The target is a HicB-like antitoxin domain-containing protein from Planctomycetia: MSIIEERKGEEVQPTSVEWTALSDLSNPPKFTYECRIYLLREDDGRYSAWLADLPGIASHGSTLNRAVENIKEAFIGALSVYQTRGSEVPWLARPEEKPTDALERWILVDA

The starting design is an 80-residue minibinder: SLREALKTLKHVIKLMSQNGSIPASFKLFKRLKGNPEDVSIEEFAKYFFNLLFPPEEFEDEGEYEELFEEFLEEIKKVLN

The binder's first helix lies along a target helix carrying V81, T84 and R85. Its second meets the target's strands around E42, W50 and A58, and its third reaches target P55 and Y82. The structures and binding effects described here, however plausible, are computed rather than measured. Each mutant is built on the best design so far, called the template.

Does the binder with E4->Y, L9->F, H11->T and E57->D improve on the template? No, predicted binding declines. D57 keeps the salt bridge to target R85 and Y4 rests on target T84, but position 9 loses target V81, and A5 loses target T84 and R85. No single mutation can be blamed.

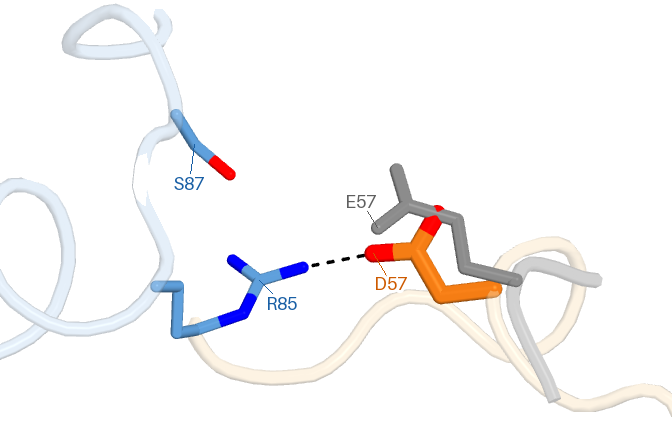
E57->D near target R85 and S87, with the old side chain gray, the new one orange and target residues blue. These views use one predicted model apiece and draw its polar contacts as dashes; the text goes by what most predictions agree on, which may be fewer bonds.

Suppose we swap in H11->W, N19->Q, A24->L and L28->I. Is that an upgrade? No, a large predicted downgrade, with no reliable placement on the target. In the template, A24 and L28 sit against target A58 and its neighbours, so reshaping them may spoil a close fit.

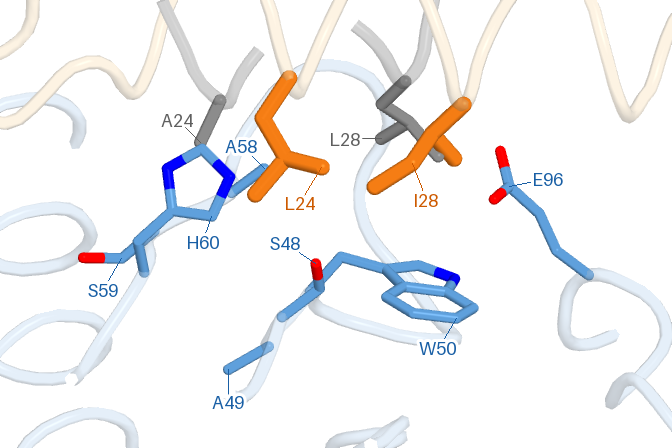
A24->L and L28->I near target W50, A58 and S59.

Do A5->N and V12->W make a better binder? No, it is predicted to be much the same. N5 trades packing for a hydrogen bond to target R85, while the bulky W12 keeps target V81 but loses L22 and G77.

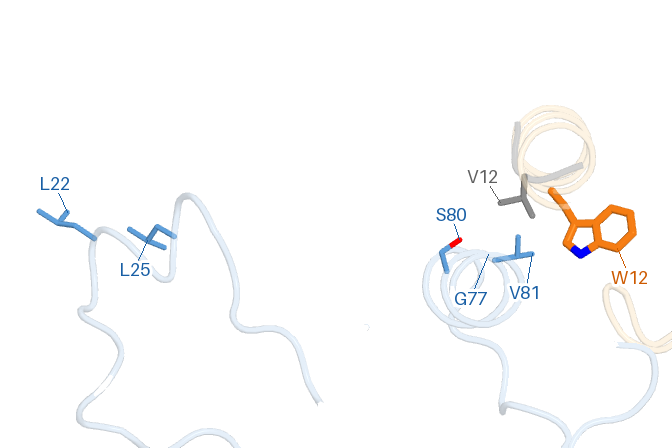
V12->W near target L22, G77 and V81.

Is the K27->F mutant better, worse or the same? About the same, by prediction. The salt bridge to target E42 gives way to packing against that residue, suggesting that the charge pair is dispensable.

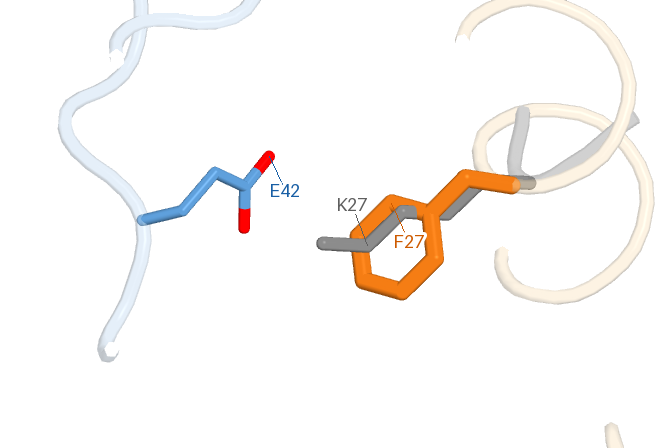
K27->F beside target E42.

Does L9->S improve binding over the template? Yes, predicted binding improves greatly, and this becomes the template. The smaller serine gives up leucine's contact with target V81. Elsewhere, the backbone of N19 gains a hydrogen bond to target S59, and Y47 gains one to the backbone of target P55. Removing bulk may let the binder settle more comfortably.

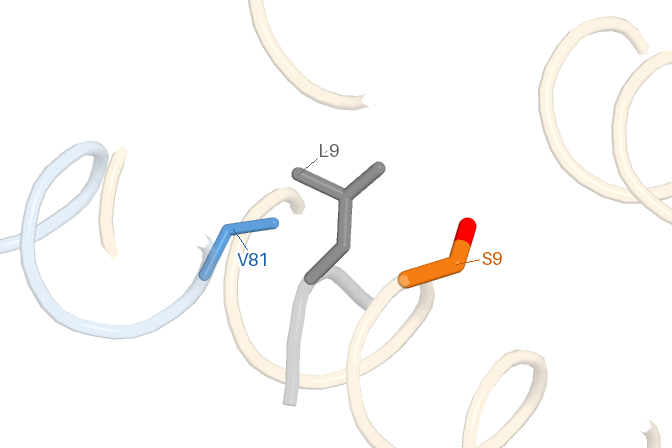
L9->S beside target V81.

Would A24->R be an upgrade? No, a steep predicted downgrade. Alanine fits against target A58, S59 and H60. Arginine adds a salt bridge to target E42 and a hydrogen bond to S48, but the binder's N19 loses its bond to target S59. The long side chain probably costs more in fit than it earns in polar contacts.

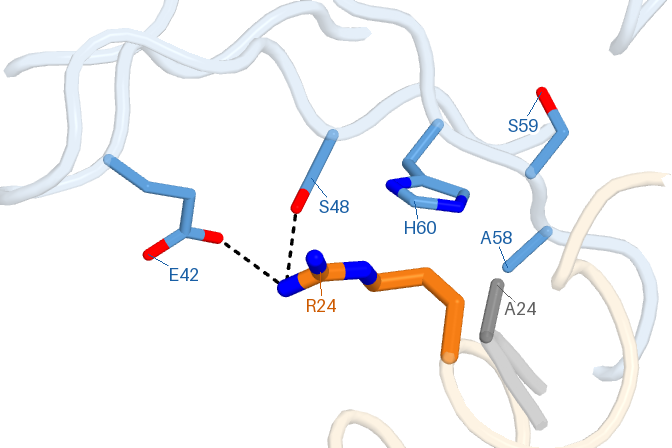
A24->R among target E42, S48, S59 and H60.

Do A24->D, S25->D, F48->L and F53->Y make a better binder? No, a far worse one in the prediction, which finds no convincing bound arrangement. The template's S25 hydrogen-bonds to the backbone of target G56 and A58. Burying negative charges there and at position 24 is likely costly, though the other mutations may contribute.

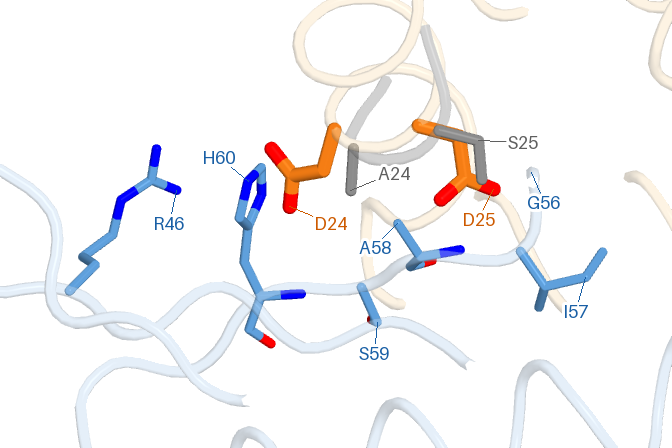
A24->D and S25->D laid onto the earlier design's pose, near target G56, A58 and S59.

Is L51->A better, worse or the same as the template? The same, as modelled. Alanine loses target L54 but still touches G56 and I57. Its hydrogen bond to target Y82 also survives, since that comes from the binder's backbone.

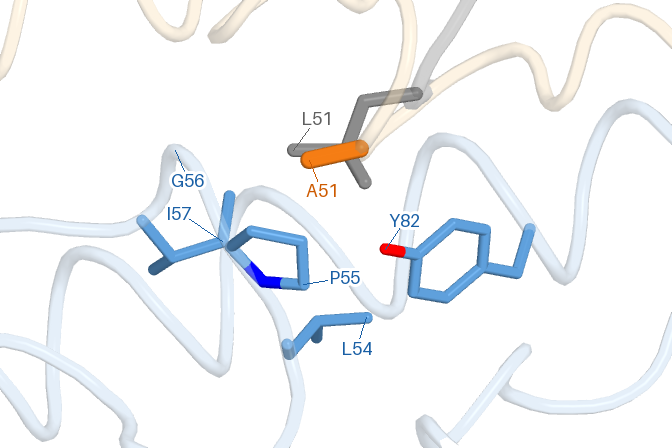
L51->A near target L54, G56, I57 and Y82.

Does the mutant with A5->S and L15->A bind more strongly? No, predicted binding is on a par. S5 turns a glancing contact with target R85 into a hydrogen bond, while position 15 gives up only a faint touch on target G77.

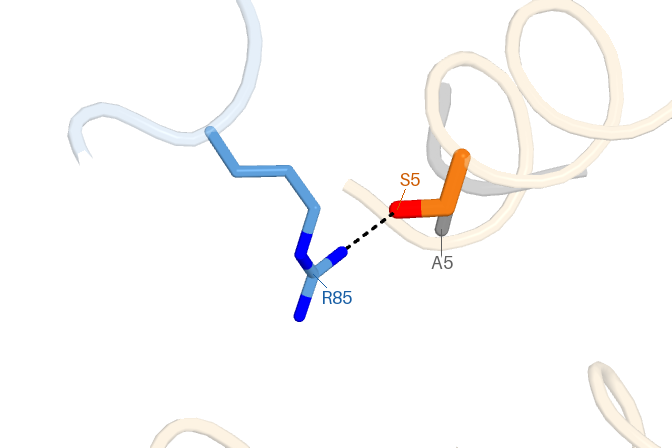
A5->S beside target R85.

Suppose we introduce A5->F and S25->A. Is that an upgrade? No, a large computed downgrade. F5 lies against target R85, but A25 has no hydroxyl to bond to the backbone of target G56 and A58, and the binder's L28 loses both residues too. The missing hydroxyl is the likelier cause, although it is not tested alone.

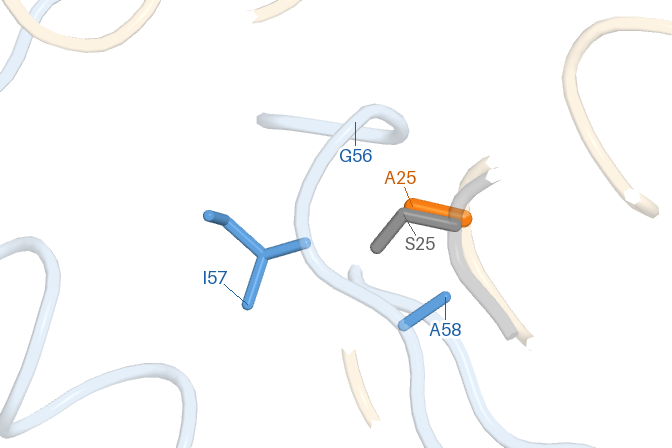
S25->A beside target G56, I57 and A58.

Do L52->F and E57->D make a better binder? Yes, they are predicted to, and both join the template. Where leucine touched target A78, the aromatic ring spans A78, V81 and Y82, and its backbone bonds to target R85. Position 57 exchanges a hydrogen bond to target S87 for a salt bridge with R85. Fuller hydrophobic packing and the charge pair may both help.

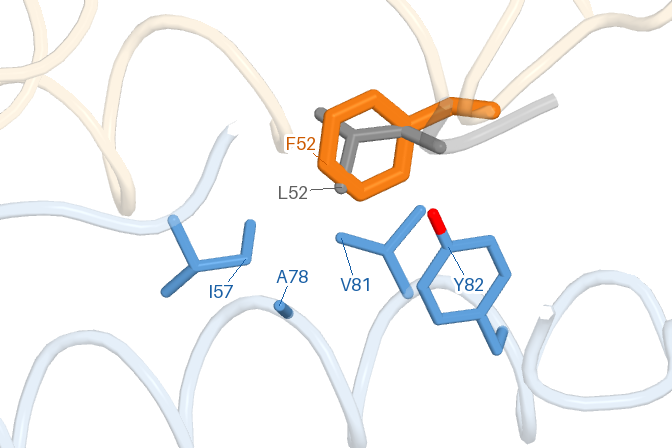
L52->F among target I57, A78, V81 and Y82.

Does P23->E come out better, worse or the same? The same, by prediction, so it is set aside. Proline has no lasting contact with the target, and glutamate only grazes target R46 and H60.

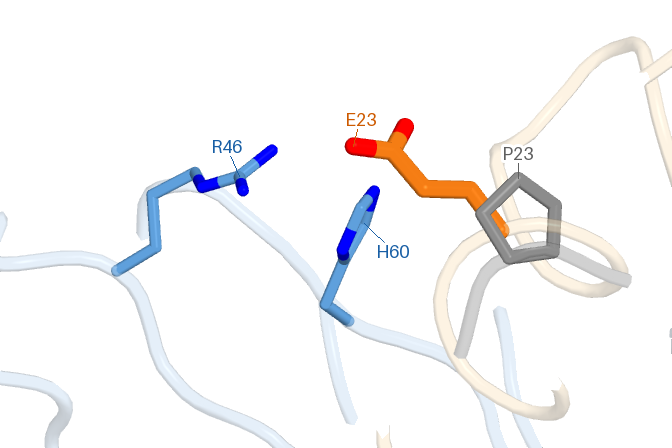
P23->E near target R46 and H60.

Does F52->S improve on the template? No, predicted binding falls sharply. The backbone bond to target R85 remains, but the packing against target A78, V81 and Y82 disappears. This single mutation argues that the patch needs a substantial hydrophobic side chain.

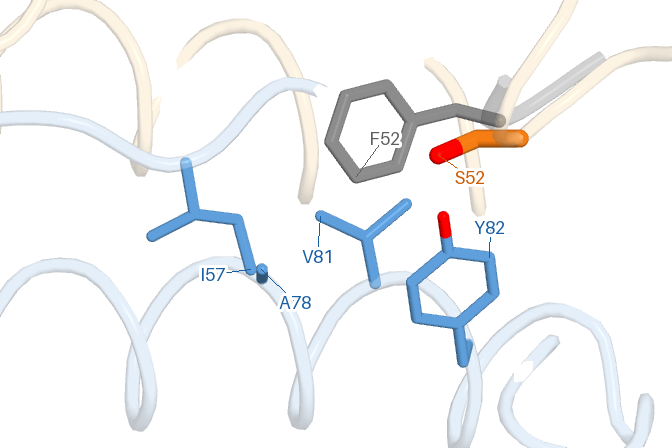
F52->S near target A78, V81 and Y82.

Would swapping in L28->P be an upgrade? No, a severe predicted downgrade. Leucine's contacts with target W50 and A58 vanish, and the binder shifts position. Proline may also distort the second helix, since it cannot donate a backbone hydrogen bond.

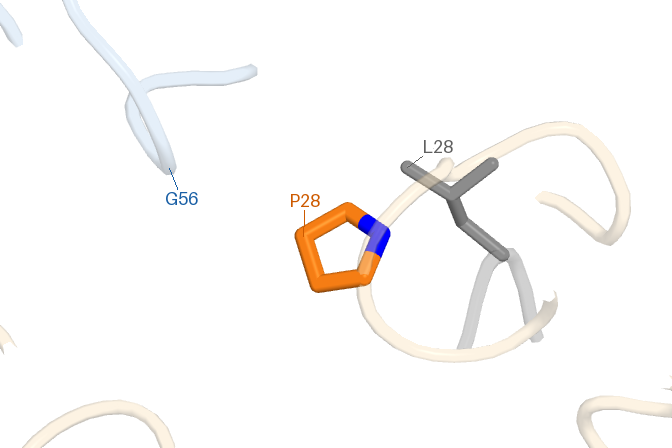
L28->P near target G56, with the old binder laid onto the new pose.

Does L51->W make a better binder? No, a worse one, as modelled. Tryptophan keeps target P55 and the bond to Y82, and trades target G56 for P90, while the binder's N19 loses its bond to target S59. Since alanine was tolerated here, excess bulk is a plausible cause.

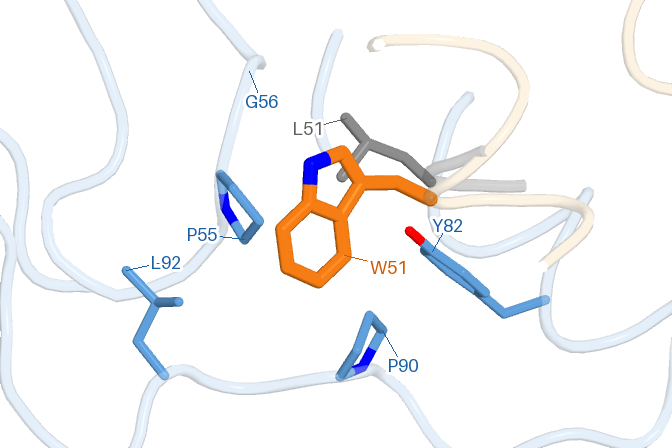
L51->W near target P55, G56, Y82 and P90.

Is the mutant with S25->Y and L28->D better, worse or the same? Far worse, by prediction. Y25 bonds to the backbone of target G56 but no longer to A58, and D28 replaces hydrophobic packing with a negative charge near target E42. The binder moves, perhaps through both crowding and repulsion.

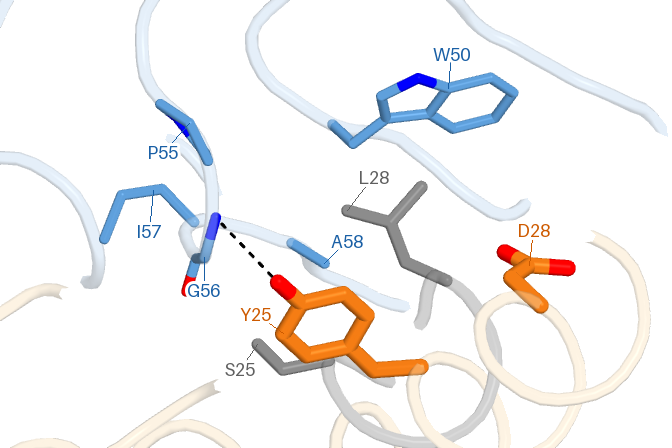
S25->Y and L28->D near target W50, G56 and A58.

Do P23->E, F29->Y, L32->E and E59->K improve on the template? Yes, predicted binding improves, and all are kept. Only L32 previously brushed the target, at E96, and none of the new side chains holds a contact. Elsewhere, the binder's L2 and A5 pick up target R85 while T8 loses it, but the contacts do not clearly explain the gain.

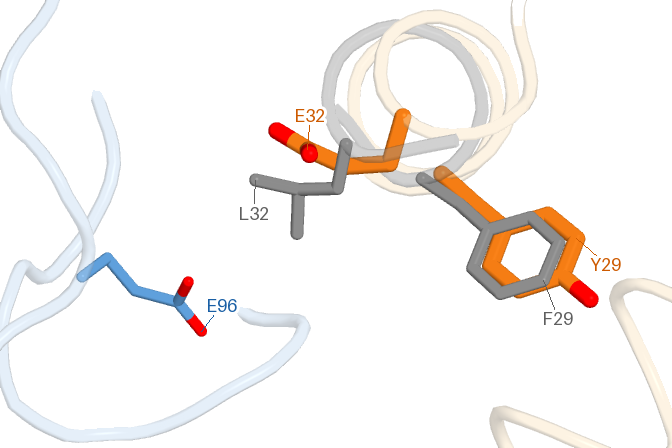
L32->E and F29->Y with target E96.

That mutant is the best design overall, predicted to bind far better than the start. It carries L9->S, P23->E, F29->Y, L32->E, L52->F, E57->D and E59->K: SLREALKTSKHVIKLMSQNGSIEASFKLYKREKGNPEDVSIEEFAKYFFNLFFPPEDFKDEGEYEELFEEFLEEIKKVLN

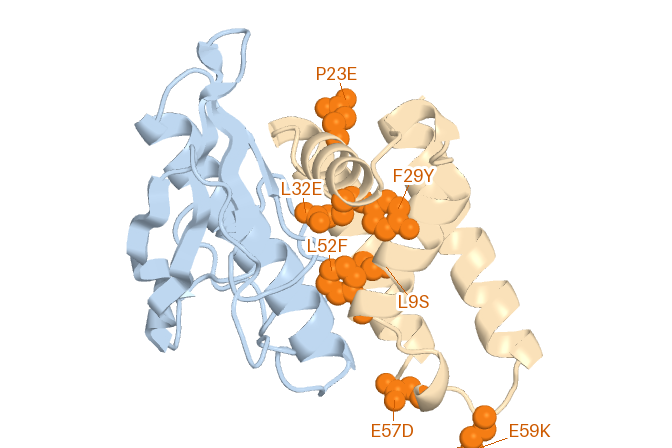
The final complex, with the target pale blue, the binder pale orange and side chains that differ from the start as orange spheres.

Along the target's strands, the predictions favor a close fit from the binder's second helix: a small alanine at 24, a serine at 25 bonding to the backbone of target G56 and A58, and a leucine at 28 against target W50 and A58. Every mutant that alters these positions fares far worse, so bulk or charge at 24 and 25, and proline or an acid at 28, look best avoided.

Against the target's helix, they favor phenylalanine at binder position 52, covering target A78, V81 and Y82, and a small serine rather than leucine at binder position 9. The acid at binder position 57 pairs with target R85, though its own contribution is never isolated. Binder position 51 accepts leucine or alanine more readily than tryptophan. Overall, the predictions reward snug packing and hydrogen bonds to the target's backbone more reliably than an added salt bridge.